# Varying a minibinder against an archaeal ArsC protein

The target was an ArsC protein from Archaea. Its site combined a helical surface with the loops on either side, offering hydrophobic patches bordered by charged and polar groups.

Target sequence: MFGKKEKKVRVLFVEEKNDLVSQLAEHFTKEYFGNKYDVYSAGPKKDIIDCELISVMYQMGNDMRRQVSKDFKDRDYLRDEEDYDLIIFLQKSTFDEWAKRTPWQGKQILFELERTENFQATDDLELANCYSELIDRVSSWVKENMADPGKLRTMISA

The starting design, a 63-residue minibinder: MSARELTLEEFEEEIVEKYGAPDALKALENPDFAVVVYSPVLNAWIVVQQKSPDTVYAKVIEE

Co-folded model of the target and the binder:
């Protein structure tokens, strides 16, 4: 006989355009720890999700076709009637500009992830390999850092 | 190839007509979502996303 389920931690991953690493962090946190978190992602701006990312994820067996880039004003998706417990910014510039300007009172943490700026690719195969490595890094980062919500709540931004 | 940004005219001419993937037009119906469609001409799958009212990204998926 199982006891009552504990309330999940509401986490929002933030990236400037909500188009790359924030989508991956949402995806993998749902996959690995969906029993511990209600997971969301957004950014101060919206765009489309990175097309190369969708392509490589599809080749790896992960379907991102229904994921959407959202801005902070998307009230239906973000369900802004409730606050977030954790707001994790994945870019320093976004954190520096927006951490004091969001409508949410939850703990705001900077946990910077590398993005595409340092890719070294001269053709489509090398580019796909760079994306595959990025996907694996974010997957590993989620496994290492999202496993214990209590530890995240005690962290201080770097 | 890297994802290509196409005008709507280029998208219809190349992806829909030349590559024989008319289901790609579904990307215009729900621009928030990507579609993945098969091209019998290329014998390959293509990711399609509407970038703006006037432009579409398309990427042929490599095997």
């Amino acid at each position: 006989m199982f006891g009552k389920k504990e309330k999940k931690v509401r986490v929002l991953f933030v990236e400037e355009k909500n188009d790359l690493v924030s989508q991956l962090a949402e995806h993998f946190t749902k996959e690995y720890f969906g029993n511990k978190y209600d997971v969301y992602s957004a950014g101060p701006k919206k765009d489309i999700i990175d097309c190369e990312l969708i392509s490589v994820m599809y080749q790896m067996g992960n379907d991102m076709r229904r994921q959407v880039s959202k801005d902070f004003k998307d009230r239906d998706y973000l369900r802004d009637e409730e606050d977030y417990d954790l707001i994790i910014f994945l870019q320093k510039s976004t954190f520096d500009e927006w951490a004091k300007r969001t409508p949410w009172q939850g703990k705001q943490i900077l946990f910077e992830l590398e993005r595409t700026e340092n890719f070294q690719a001269t053709d489509d195969l090398e580019l796909a390999n760079c994306y595959s490595e990025l996907i694996d890094r974010v997957s590993s980062w989620v496994k290492e850092n999202m496993a214990d919500p209590g530890k995240l709540r005690t962290m201080i931004s770097a | 190839m890297s994802a290509r940004e196409l005008t709507l005219e280029e998208f219809e001419e190349e992806i829909v007509e030349k590559y024989g993937a008319p289901d790609a037009l579904k990307a215009l119906e729900n621009p928030d979502f990507a579609v993945v469609v098969y091209s019998p001409v290329l014998n390959a799958w293509i990711v399609v996303q509407q970038k703006s009212p006037d432009t579409v990204y398309a990427k042929v998926i490599e095997e």

Target residues C51, E52, I54, S55, Y58 and Q59 formed the central helix of the site. One flanking loop carried D47, I48 and I49, the other ran from R65 to V68, and D124 lay on a separate helix. The binder faced this surface with three strands and several loops.

All the structures and effects on binding described here came from a structure prediction model, not from laboratory measurements. In each trial, a script made one or more mutations in the incumbent, the best design so far, and the variant was ranked against it. Mutations always refer to the binder.

## The strands facing the central helix

Trial 1. With K59Y, the predicted affinity of the binder for the target fell. Binder K59, on strand 4, had rested against target E52 and formed a salt bridge with it. Tyrosine removed the positive charge and added a bulky ring, either of which might have hurt. The variant could not be placed reliably on the target, so its contacts were unknown, and the starting design stayed.

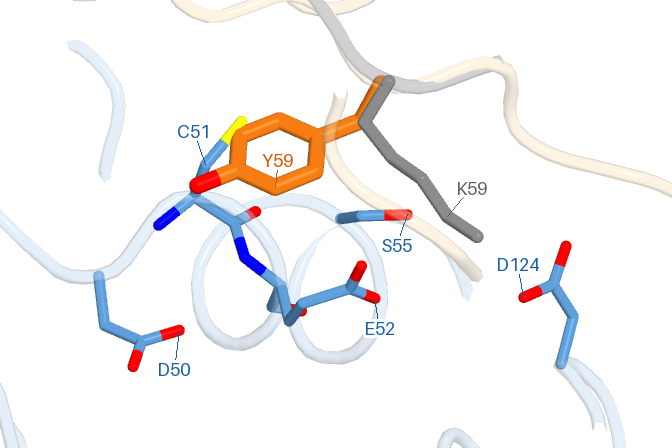
K59Y laid onto the earlier design's pose near target C51, E52 and S55, with the old side chain in gray, the new one in orange and target residues in blue. Each close-up shows one of several predicted models, with close polar atoms joined by dashes; only those that persist from model to model count as bonds in the text.

Trial 2. Honestly, the V36I mutant looked like a large improvement in predicted binding. On strand 2, both the old valine and the new isoleucine lay against target Y58 and R65. Isoleucine keeps the branched shape that suits a strand and adds one carbon, so it probably filled the space beside the same partners more snugly. V36I was carried forward.

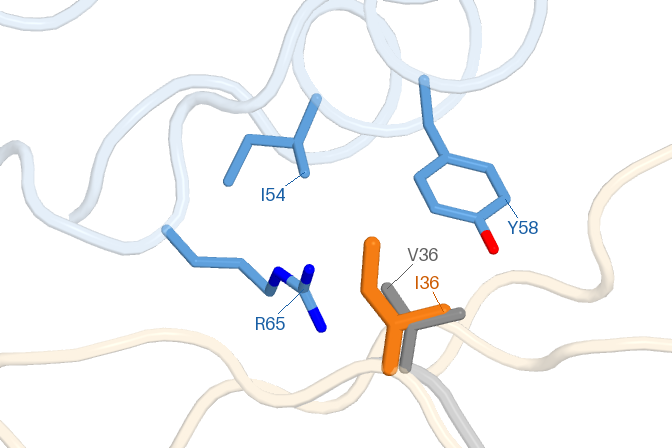
V36I beside target I54, Y58 and R65.

Trial 3. The short version for V47D: much worse predicted binding. Binder V47, on strand 3, had covered target C51, I54 and S55, and the mutant gave no dependable model of the complex. Burying a carboxylate on this largely nonpolar patch would strip away its water without supplying an opposite charge, a plausible reason for the loss. Valine stayed.

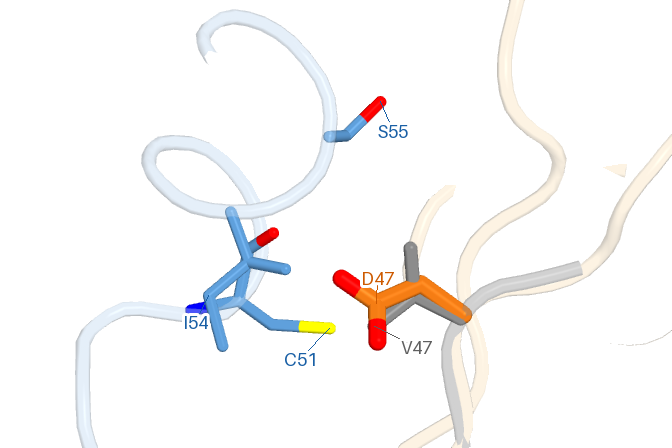
V47D laid onto the earlier design's pose, with target C51, I54 and S55.

## The rim and strand 3

Trial 4. Per the run, D32N appeared to compromise predicted binding. In the incumbent, binder loop residue D32 formed a salt bridge with target K46 and both touched and hydrogen-bonded to target Y77. Asparagine, similar in shape but neutral, leaned on target V68 instead. That contact seemingly did not repay the lost ones, and the mutation was dropped.

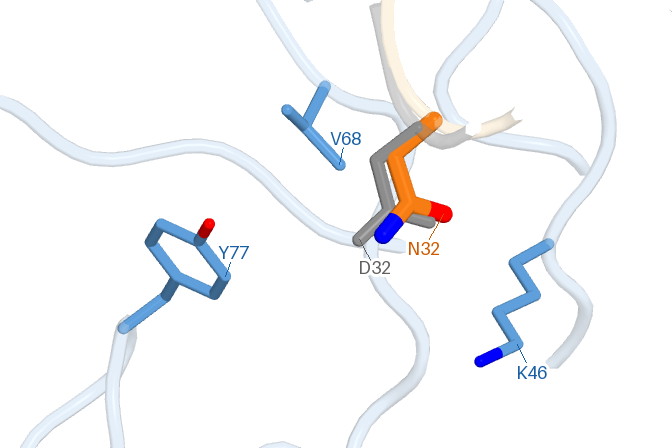
D32N with target K46, V68 and Y77.

Trial 5. W45I was likely a major setback for modelled binding. Binder W45, on strand 3, had only grazed target Y58. Isoleucine made fuller contact with it, and binder A34 reached target I54, but binder D32 and F33 both lost hold of target Y77. The local contacts did not explain so large a drop; perhaps tryptophan supported the binder's own fold or its orientation. W45 was retained.

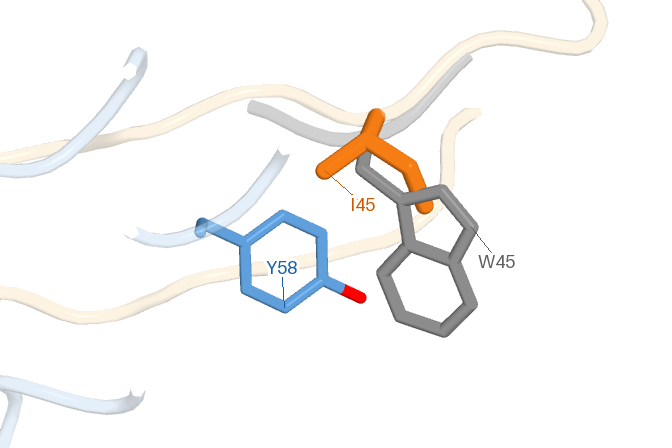
W45I next to target Y58.

Trial 6. Where Q49W was made, the binder's predicted affinity slid a long way. Binder Q49, also on strand 3, had nestled among target I48, C51 and I54 while hydrogen-bonding to the backbone of target I49. No trustworthy bound arrangement emerged for tryptophan, whose rigid double ring was probably too large for that niche. The incumbent held.

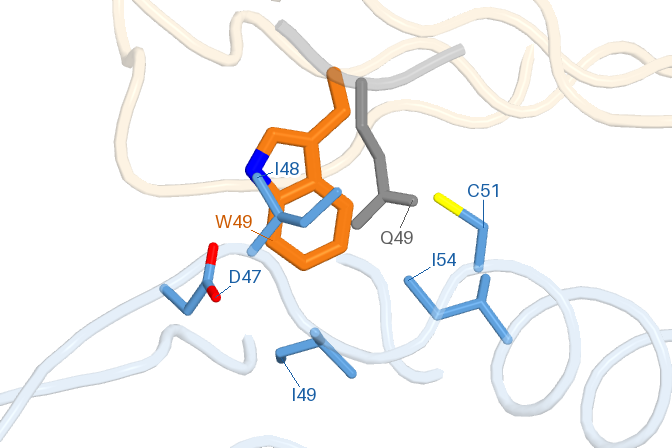
Q49W among target I48, I49, C51 and I54.

Trial 7. With F33R/W45P/V47I, the computed affinity fell sharply. Binder loop residue F33 had lain across target R66, V68 and Y77; arginine kept the V68 contact but brought a positive charge near R66. Binder P45 touched target Y58, and I47 kept valine's partners, target C51, I54 and S55. Elsewhere, binder D32 lost target Y77 and binder Q49 lost target I54.

Charge repulsion and a proline disrupting a strand's hydrogen bonding were both reasonable suspects, but the trial could not separate the mutations. None was kept.

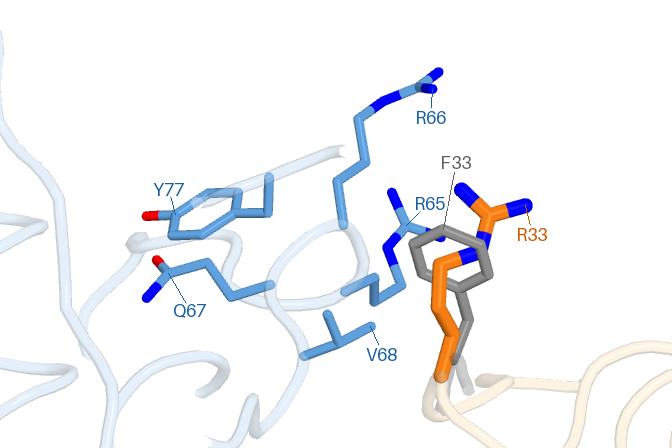
F33R with target R65, R66, Q67, V68 and Y77.

## The binder's loop and tail

Trial 8. Honestly, the D32G mutant looked like an improvement in the prediction. Glycine gave up aspartate's links to target K46 and Y77 and merely brushed target I48 and V68. Its neighbours gained, however: binder F33 now met target Q67, and A34 met target I54. Since asparagine had lost the same links and fared worse, the benefit probably came from glycine's small size or backbone freedom letting the loop settle. D32G joined V36I in the incumbent.

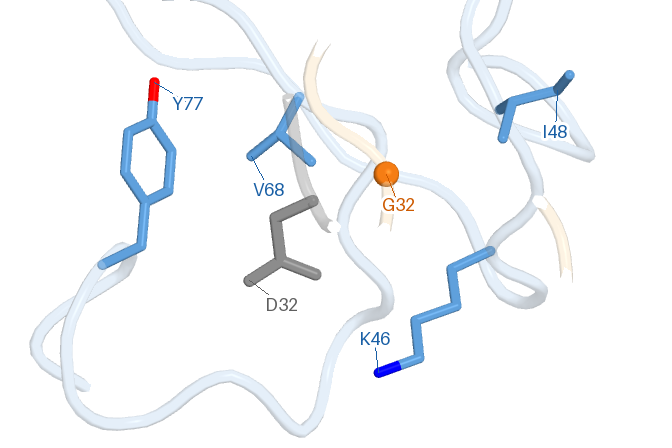
D32G with target K46, I48, V68 and Y77.

Trial 9. The short version for E62P: likely better binding, as modelled. Binder E62, in the C-terminal tail, had hydrogen-bonded through its backbone to target Q59, but its negative charge sat near target D124. Proline preserved the bond and removed that charge. It may also have steadied the tail by restricting backbone rotation. E62P was carried forward.

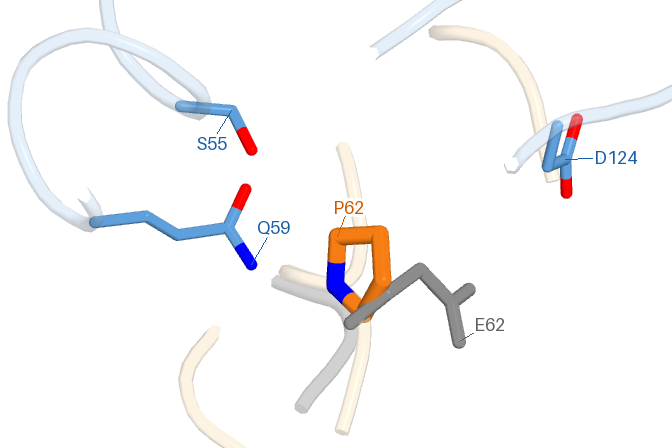
E62P near target S55, Q59 and D124.

Trial 10. Per the run, F33D appeared to compromise predicted binding severely. The ring of binder F33 had spread over target R66, Q67 and V68, whereas aspartate hardly reached V68. Binder A34 and Q49 also came away from target I54. Despite its arginines, this target loop seemed to favor a broad nonpolar partner over a small acidic one. F33 stayed.

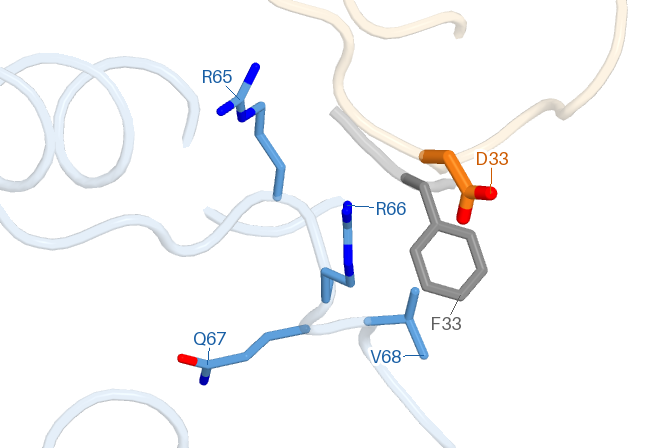
F33D beside target R65, R66, Q67 and V68.

## Along the target's central helix

Trial 11. Q49L was likely a wash for predicted affinity. Leucine kept glutamine's contacts with target I48, C51 and I54 but lacked its hydrogen bond to target I49. Binder P62 gained contact with target Q59, while binder A3 and V47 lost target C51. Added hydrophobicity may have offset the missing bond; taken with tryptophan's result, this suggested that fit mattered more here than polarity. The incumbent kept Q49.

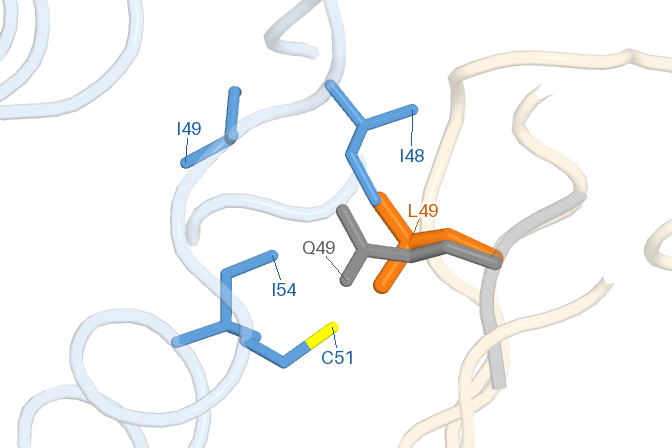
Q49L among target I48, I49, C51 and I54.

Trial 12. Where F33I/I36V/K59I was made, the binder's modelled affinity dropped steeply. Binder I33 only skimmed target R65 and V68, in place of phenylalanine's broad contact, and V36 kept target R65 but lost Y58. Binder I59 gave up the salt bridge while lying against target C51, E52 and S55. Binder A3 and A34 lost contacts on the helix, though Y57 and P62 gained some.

Reversing V36I probably contributed, given trial 2, and losing the aromatic ring may have too. The effect of K59I could not be read from this mixture, and the whole set was discarded.

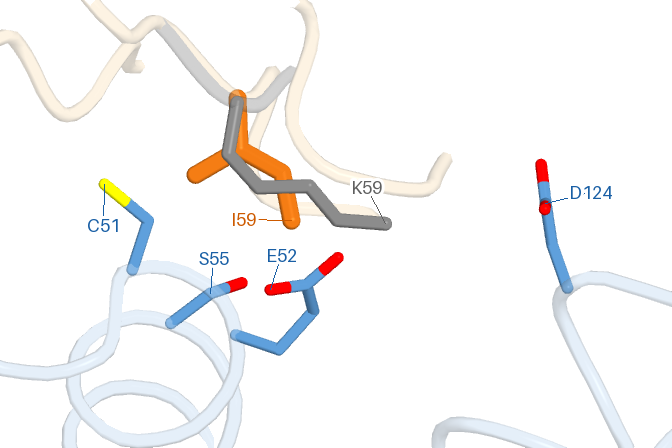
K59I with target C51, E52, S55 and D124.

Trial 13. With P62A, the expected affinity for the target fell. Alanine made the same backbone hydrogen bond to target Q59 as proline, so the contacts did not explain the difference. Both lack glutamate's charge, which suggested that proline offered something beyond relief from repulsion, perhaps a stiffer tail. P62 remained.

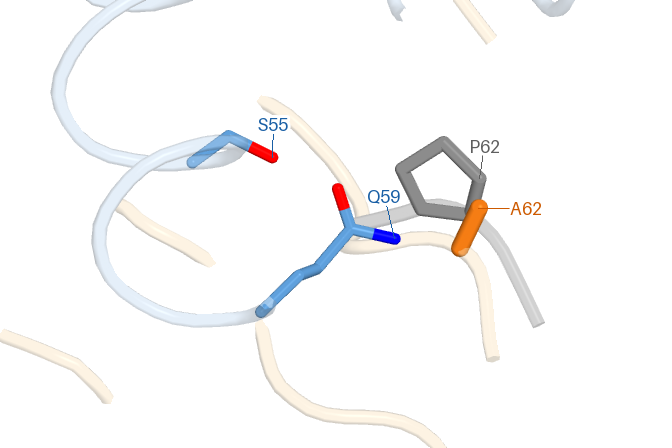
P62A near target S55 and Q59.

Trial 14. Honestly, the A34R mutant looked like a big step backward in predicted binding. The small methyl group of binder loop residue A34 had sat against target I54, and with arginine the binder's placement became uncertain. A long, charged side chain probably found too little room on that hydrophobic surface. Alanine was kept.

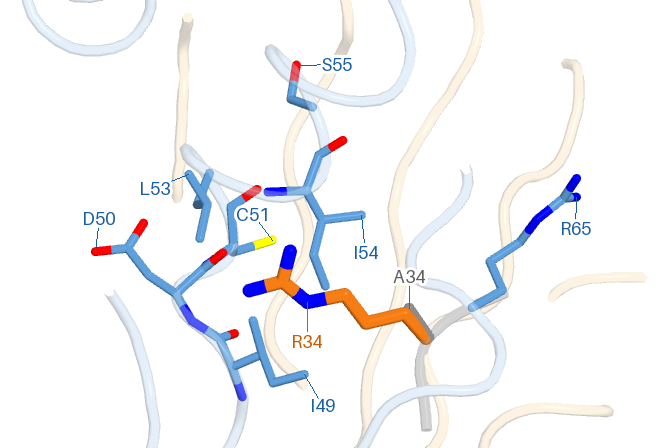
A34R laid onto the earlier design's pose, with target residues including I49, C51, I54 and R65.

Trial 15. The short version for Q49W, now in an incumbent carrying D32G and E62P: much worse computed binding. Binder Q49 had still touched target I48, C51 and I54 and bonded to the backbone of target I49, and tryptophan again yielded no reliable complex. The loop and tail mutations had apparently not made room for it, and glutamine stayed.

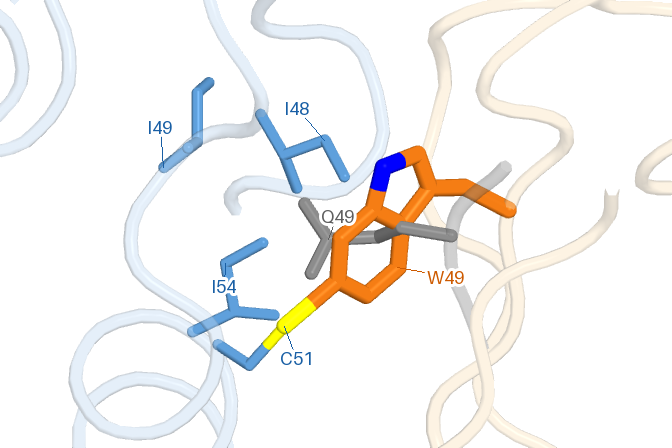
Q49W with target I48, I49, C51 and I54.

## Strand 4 and its neighbours

Trial 16. Per the run, K51R/Y57V/K59I appeared to boost predicted binding. On strand 3, binder R51 preserved lysine's salt bridge with target D47 and its contact with target I48. On strand 4, V57 touched target I48 and C51, where tyrosine had reached only I48. Binder I59 lost the salt bridge to target E52 but stayed against E52 and S55 and added C51. Binder P62 also settled against target Q59.

Two branched, strand-friendly side chains around target C51 may have outweighed the lost charge pair. That would fit the poor showing of the bulkier K59Y, although no single mutation could take the credit. All three were carried forward.

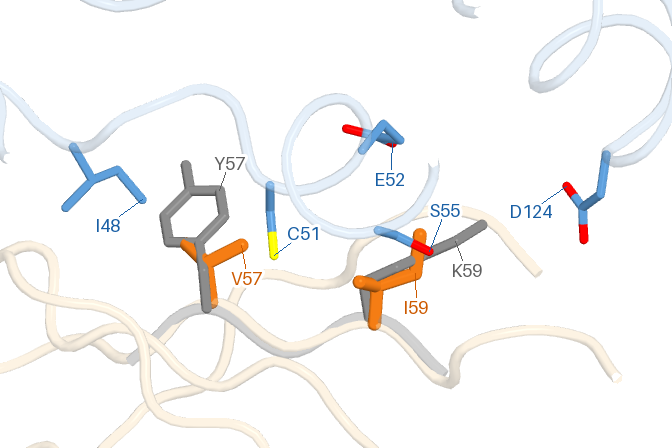
K59I and Y57V with target I48, C51, E52 and S55.

Trial 17. I61S was likely a setback for predicted affinity. Binder I61, in the tail after strand 4, had rested on target Y58 and Q59. Serine exchanged that packing for a hydrogen bond to Q59, and binder A3 lost target C51. A hydrogen bond that competes with water was probably worth less than the hydrophobic cover it replaced. I61 stayed.

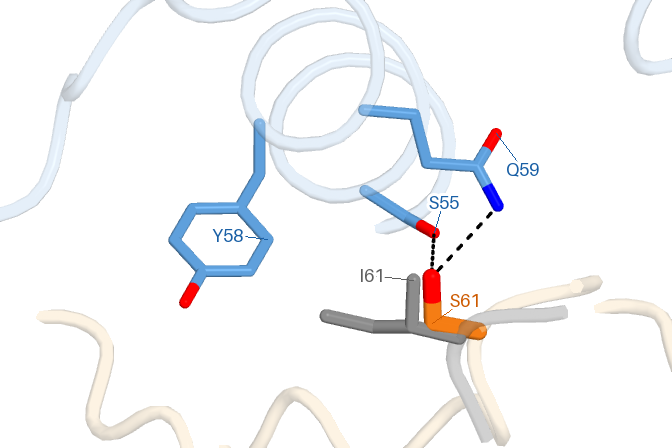
I61S beside target S55, Y58 and Q59.

## The interface as a whole

The best design overall came from trial 16. It carried D32G/V36I/K51R/Y57V/K59I/E62P, ranked far above the start and had a confidently predicted interface.

Final sequence: MSARELTLEEFEEEIVEKYGAPDALKALENPGFAVIVYSPVLNAWIVVQQRSPDTVVAIVIPE

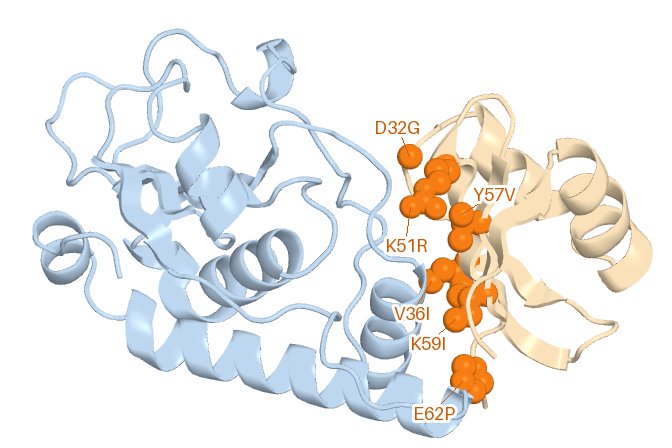
The whole final complex, with the target in pale blue, the binder in pale orange and the side chains that differ from the start as orange spheres.

Against this target, the predictions favored closely fitted hydrophobic side chains along the central helix: binder I36 on target Y58 and R65, binder V47 on target C51, I54 and S55, and binder I61 on target Y58 and Q59. Binder V57 and I59 around target C51 were favored as a set with R51, which paired with target D47. Binder position 49 suited a medium-sized residue, with glutamine and leucine about equal.

Around that core, the predictions preferred glycine at binder position 32, phenylalanine at 33 against target Q67 and V68, a small alanine at 34, tryptophan at 45 and proline at 62. The backbone of binder residues 1 to 3 also hydrogen-bonded to target D124 and E52, though those positions were never varied.

The changes to avoid, as modelled, were charged residues at the binder's packing positions (aspartate at 33 or 47, arginine at 34), large rings at 49 or 59, and smaller replacements such as isoleucine at 45 or serine at 61.